# Recognition around a loop tryptophan in a YdhG-like protein

A tryptophan in a loop of the target, a bacterial YdhG-like domain-containing protein, offers its broad indole ring to a 93-residue minibinder. The binder lays its first helix across this site, with loops reaching to either side. All structures and outcomes described here come from computational prediction, and real binding may differ.

Target sequence: MASSKAKTVDEYLAELPEERRAVMSAVRQLVNRHLPAGYVETMNWGMVCWEIPLSRYPNTYNKQPLSYVALAAQKQYYALYLTTCHENSAQDVVLRNAYADAGKRLDMGKSCLRFKSLDDLLPDVIGGVIASTPVDAYIAHYEASRARK

Starting binder: NKSKKYSIPAIEYSIKMENLLDQLEDDFNEKDYLVDLDENKDFDLDEKMQGKSAAELSPKEAIELVENFIDKLATEEDKKKWQKVLDKLKKKQ

Structure prediction before any mutation:
């Protein structure tokens, strides 16, 4: 199994077999439909990333754009990384409650929503999580987390 | 009680390392390698590696990345988990 060297999201998706490309494209569209203004789609670290560009906020710990959402086609599953869904966050609680109410099994790590097909997802609640944190709020959360150190 | 919230740098670092693990040729189950980070550490990634996929890393770069990650882990148990990854990378050298 080889990881991607693609530098654009379109190139990354084009490398995938048709079935996987369709799933990844659908989730990409879901993210872009709900994404607050100011986040930019790019390829980073071999995955699709939505991030705050350095032109908007350069004061990051690693001098790289601050990541908000990421999406990858992994070996055995797809991974949607939702940075605001850390353990017991408001977004994490909303997501878990929605899956329980729908009778669906949630395969969620620390900020990583794993799925094998689109039927595993709840697009409306996931879209709400993606929409929940405008750029300014995310920067404020980031700065608060740094100050606690 | 693990109600402690992770900082965004720690979460972002963890996400990139989980992707690295899945992109390697070894059969590592990501769920077995979830770890707690030491929030007192700096979570710098090497700037030149930020845009690279796992396929674009030299063996030396992958080793250095994993060594740096292990240094950021909160517990010796978690360090031992990722030491296994590092050992396999060094054997492929």
């Amino acid at each position: 199994m080889a990881s991607s060297k693609a530098k654009t999201v379109d190139e990354y998706l084009a490398e995938l077999p048709e079935e996987r490309r369709a799933v990844m494209s659908a989730v990409r569209q879901l993210v872009n439909r709900h994404l607050p203004a100011g986040y930019v789609e790019t390829m980073n670290w071999g995955m699709v990333c939505w991030e705050i560009p350095l032109s908007r906020y350069p004061n990051t710990y690693n001098k790289q754009p601050l990541s908000y959402v990421a999406l990858a086609a992994q070996k055995q599953y797809y991974a949607l990384y939702l940075t605001t869904c850390h353990e017991n966050s408001a977004q994490d609680v909303v997501l878990r409650n929605a899956y329980a109410d729908a009778g669906k099994r949630l395969d969620m790590g620390k900020s990583c929503l794993r799925f094998k097909s689109l039927d595993d997802l709840l697009p409306d609640v996931i879209g709400g999580v993606i929409a929940s944190t405008p750029v300014d709020a995310y920067i404020a959360h980031y700065e608060a987390s740094r100050a606690r150190k | 009680n693990k109600s402690k919230k992770y900082s965004i740098p720690a979460i972002e670092y963890s996400i990139k390392m989980e992707n690295l693990l899945d992109q390697l040729e070894d059969d590592f189950n990501e769920k077995d390698y979830l770890v707690d980070l030491d929030e007192n550490k700096d979570f710098d990634l090497d700037e030149k590696m930020q845009g690279k996929s796992a396929a674009e890393l030299s063996p030396k770069e992958a080793i250095e990345l994993v060594e740096n990650f292990i240094d950021k882990l909160a517990t010796e148990e978690d360090k031992k988990k990722w030491q296994k990854v590092l050992d396999k990378l060094k054997k492929k050298q």

Every substitution is in the binder. Each variant is compared with the baseline, the best design so far, and is carried forward only if it improves on it.

## The loop beside target Gln64

Should Gln50→Leu be made, recognition of the target is predicted to deteriorate sharply. The binder's loop glutamine rests against target Gln64, whereas the leucine variant cannot be placed reliably on the target. A polar amide probably suits this neighbour better than a hydrocarbon does.

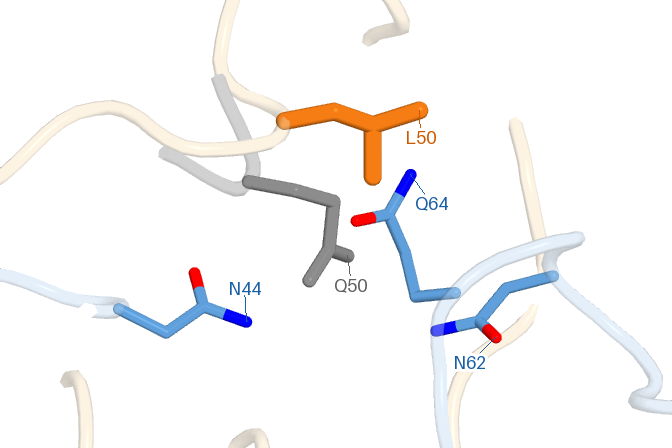
Gln50→Leu, with the old side chain gray, the new one orange, and target Asn44, Asn62 and Gln64 blue. Each close-up shows one of several predicted models, with close polar atoms joined by dashes; the description keeps to bonds found in a majority of the models.

It is through Gly51→Tyr that the binder is next modified, and its predicted affinity holds about steady. Glycine grazes target Asn44 and Trp45, and tyrosine only Trp45, while binder Ala55 loses contact with target Lys5. The added ring apparently finds little to grip.

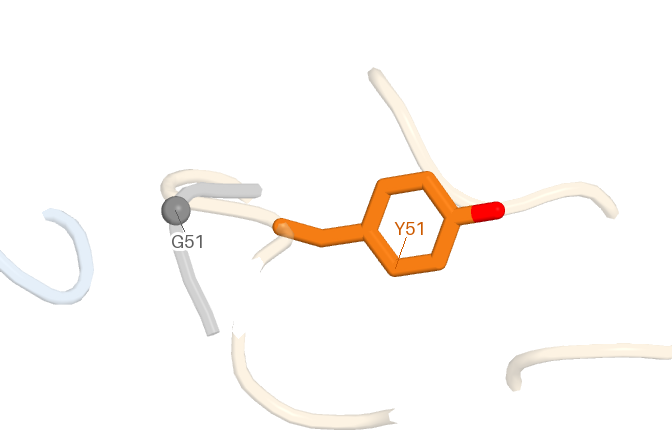
Gly51→Tyr, with the old binder laid onto the new pose and no target residue close enough to draw.

## The loop facing target Arg114

Were the binder to take on Glu30→Pro/Leu34→Asp, the expected result would be improved binding. Position 30 trades a hydrogen bond to target Tyr77 for packing against Tyr77 and Arg114. Binder Asp34 forms a salt bridge with that arginine, which leucine only brushes, and binder Glu18 gains a hydrogen bond to Tyr77. Charge pairing and a stiffer loop may both help, though their shares cannot be separated. This variant becomes the baseline.

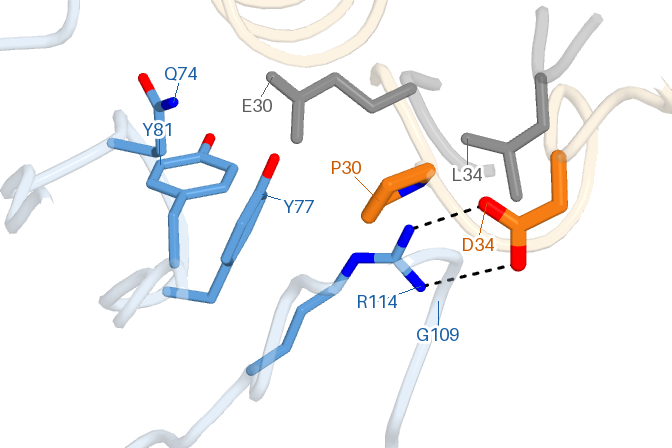
Glu30→Pro/Leu34→Asp with target Gln74, Tyr77, Tyr81, Gly109 and Arg114.

## Along the first helix

Variant Pro9→Glu/Glu12→Lys/Asp22→Asn leads to a large predicted loss of affinity. In the baseline, binder Pro9 lies against target Tyr61, Tyr142 and Arg146, binder Glu12 hydrogen-bonds to target Tyr61 and the Ser67 backbone, and binder Asp22 to the backbone of target Lys75. The variant has no dependable bound arrangement, and with three charges altered together, no single cause can be assigned.

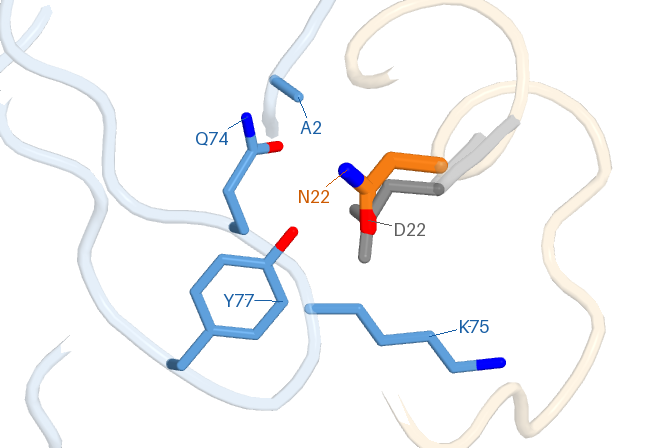
Asp22→Asn with target Ala2, Gln74, Lys75 and Tyr77.

With Glu12→Ile alone on the binder, modelled affinity falls far below the baseline. Isoleucine's side chain cannot accept hydrogen bonds from target Tyr61 or the Ser67 backbone, and the complex becomes uncertain. The carboxylate therefore appears to anchor the helix, and its removal could also account for the preceding result.

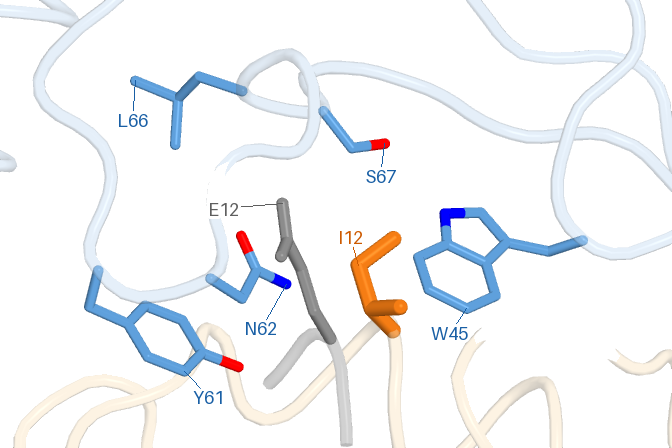
Glu12→Ile with target Trp45, Tyr61, Asn62, Leu66 and Ser67.

## The rim of the interface

What happens to predicted binding with Glu25→Trp/Gly51→Gln/Lys52→Ile is that it drops steeply. The original loop residues only skim target Lys75, Gln64 and Trp45, respectively, yet the variant finds no convincing placement. Such faint contacts do not explain the loss.

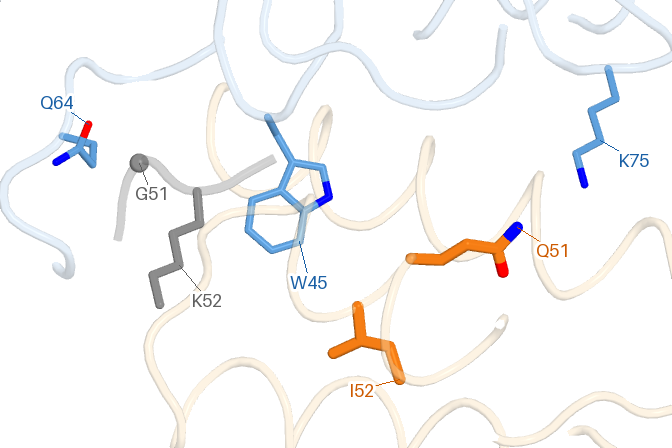
Gly51→Gln/Lys52→Ile, laid onto the earlier design's pose, with target Trp45, Gln64 and Lys75.

Should Gln23→Glu/Val35→Gln be made, recognition is expected to continue essentially unaltered. Before and after, these positions hydrogen-bond through their backbones to target Lys75 and Lys110, respectively, which may explain the tolerance. Elsewhere, binder Glu18 gains a hydrogen bond to target Tyr81 and binder Phe28 meets target Tyr77, while binder Asn19 loses its bond to target Gln74.

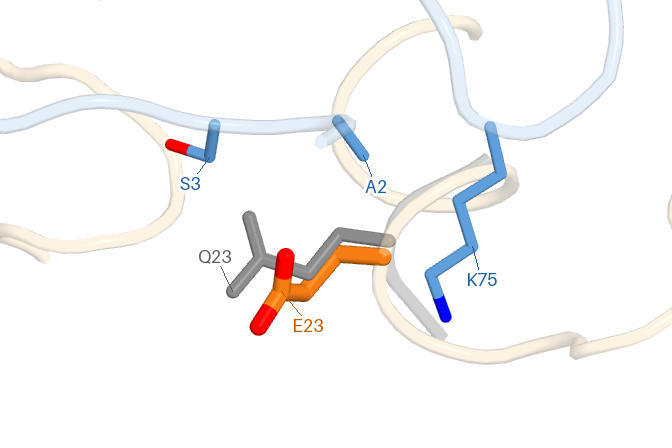
Gln23→Glu with target Ala2, Ser3 and Lys75.

Modified through Tyr6→Gln, the binder keeps roughly the same computed affinity. This loop position exchanges packing against target Lys110 for a backbone hydrogen bond to target Arg148, suggesting that the ring is dispensable.

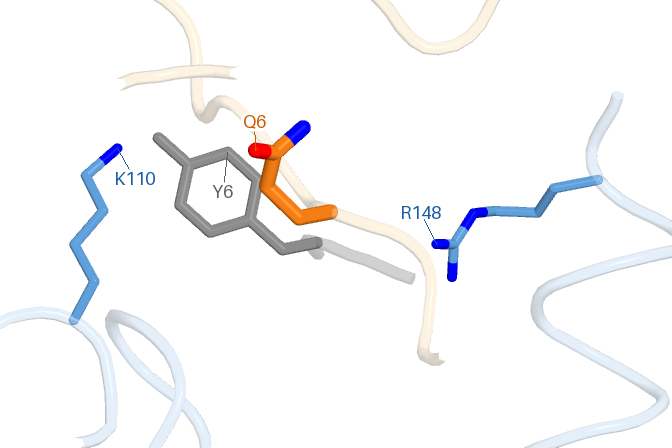
Tyr6→Gln with target Lys110 and Arg148.

## The helix over target Met47 and Tyr61

Were the binder to adopt Ile15→Leu/Asn19→Gly, the predicted result would be weaker binding. Leucine keeps isoleucine's contacts with target Met47 and Tyr81. Glycine, however, gives up asparagine's packing against Met47 and its hydrogen bonds to target Gln74 and the Trp45 backbone. Since glycine also tends to destabilize helices, it is the likelier cause, although neither substitution is tested alone.

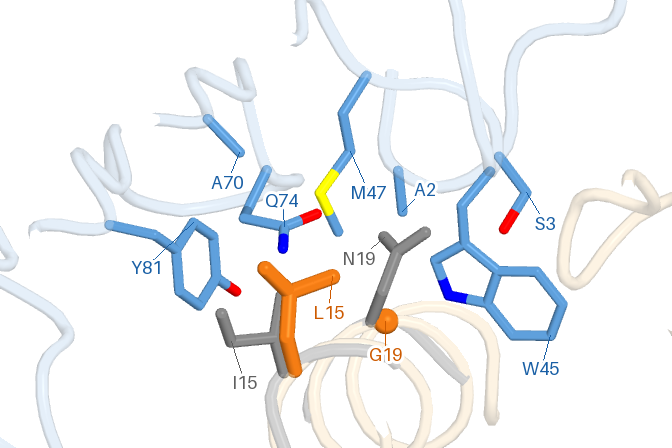
Ile15→Leu/Asn19→Gly with target residues including Trp45, Met47, Gln74 and Tyr81.

Variant Pro9→Lys/Leu37→Gln brings a large loss in predicted affinity. Binder Pro9 normally sits against target Tyr61, Tyr142 and Arg146, while binder Leu37 hardly reaches target Lys110. No trustworthy complex emerges for the variant. A compact ring may fit between the tyrosines better than either charged replacement tried, but both come with other substitutions.

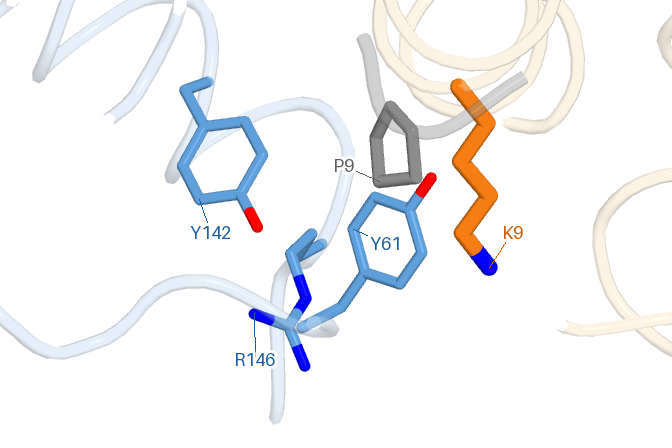
Pro9→Lys with target Tyr61, Tyr142 and Arg146.

## The helix end and outer loops

With Glu47→Asp on the binder, computed affinity roughly matches the baseline. Both acids make only glancing contact with target Lys63, and aspartate also with Asn62. Shortening a peripheral side chain while keeping its charge seems to matter little.

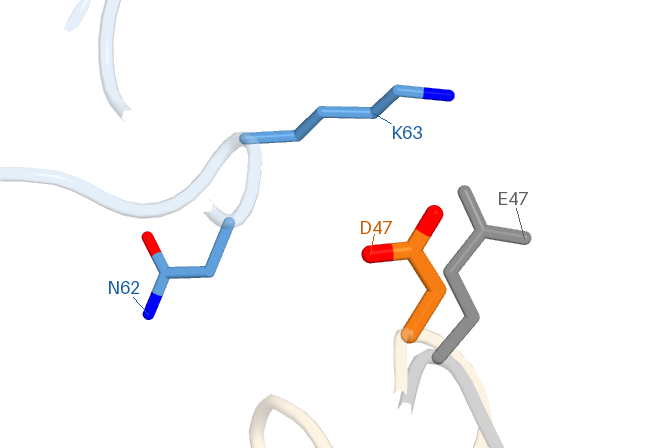
Glu47→Asp with target Asn62 and Lys63.

What happens to modelled binding with Gln23→Tyr is that it goes up. At the end of the helix, glutamine contributes a backbone hydrogen bond to target Lys75, whereas tyrosine lies against target Ser3. Binder Glu12 and Glu18 gain packing against target Tyr61 and Tyr81, respectively, so the larger side chain may help seat the whole helix. Tyr23 joins the baseline.

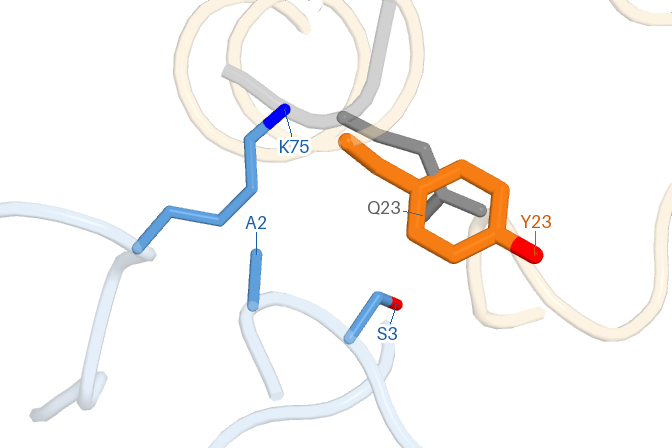
Gln23→Tyr with target Ala2, Ser3 and Lys75.

Should Lys2→Arg/Asp26→Asn/Lys52→Leu be made, recognition is predicted to deteriorate severely. Binder Lys2 has no stable partner, and binder Asp26 and Lys52 merely graze target Lys75 and Trp45, so the contacts leave the variant's uncertain placement unexplained. Both variants that make position 52 hydrophobic fare badly, which is suggestive but not proof.

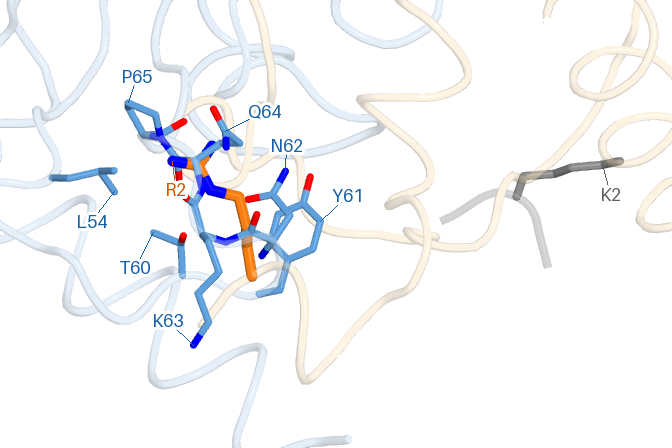
Lys2→Arg, laid onto the earlier design's pose, with target Leu54 and Thr60 through Pro65.

## From target Trp45 to His86

It is through Ile11→Val/Lys16→Val/Asn19→His that the helix is modified, and predicted affinity rises. Binder Val11 keeps contact with target Thr83 but not His86, and binder Val16 meets target Trp45 as lysine does. Histidine retains asparagine's contact with target Met47 and hydrogen bond to Gln74, and adds bonds to target Ser3 and the Trp45 backbone. Binder Asp26 also gains a salt bridge with target Lys75. An imidazole that both packs and hydrogen-bonds plausibly suits this mixed surface, but the gain belongs to the three substitutions together, and all are carried forward.

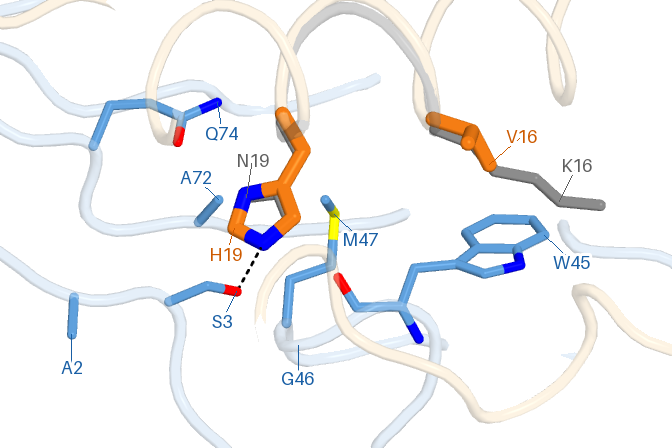
Lys16→Val/Asn19→His with target residues including Ser3, Trp45, Met47 and Gln74.

Were the binder to take on Tyr6→Glu, no appreciable change in binding would be expected. Tyrosine now touches target His86 and hydrogen-bonds to Glu87. Glutamate keeps the His86 contact but sets a like charge beside Glu87. Tolerance of this, as of glutamine earlier, suggests that position 6 carries little of the interface.

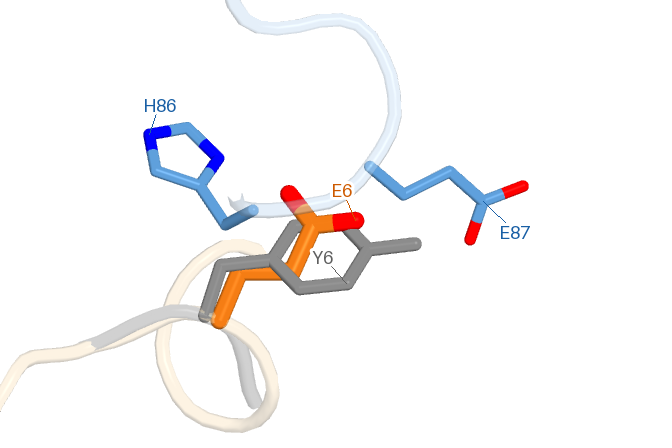
Tyr6→Glu with target His86 and Glu87.

## The whole interface

The best design carries Ile11→Val/Lys16→Val/Asn19→His/Gln23→Tyr/Glu30→Pro/Leu34→Asp. It is predicted to bind far better than the starting binder, and its interface is modelled with confidence.

Final binder: NKSKKYSIPAVEYSIVMEHLLDYLEDDFNPKDYDVDLDENKDFDLDEKMQGKSAAELSPKEAIELVENFIDKLATEEDKKKWQKVLDKLKKKQ

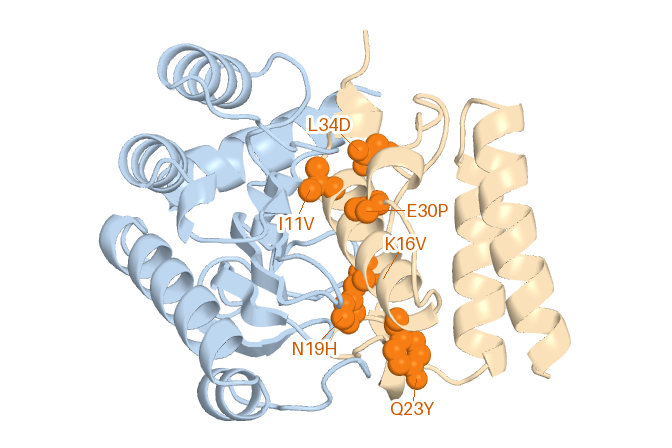
The final complex, with the target pale blue, the binder pale orange, and side chains that differ from the start as orange spheres.

The predictions favor a helix that combines nonpolar packing with well-placed hydrogen bonds. Binder Ile8 and Pro9 meet the target's aromatic residues, Val11 meets target Thr83, and Ile15 and Val16 cover target Trp45. Single substitutions give the clearest support for a carboxylate at binder position 12, facing target Tyr61 and Ser67, a tyrosine at 23 against target Ser3, and a polar amide at 50 beside target Gln64. Combined substitutions support histidine at 19 with valines at 11 and 16, and proline at 30 with aspartate at 34 around target Arg114.

Binder positions 6, 35 and 47 tolerate the replacements tried. The predictions disfavor hydrophobic replacements at 12 or 50 and, less certainly, a charge at 9, glycine at 19 or a hydrophobic residue at 52.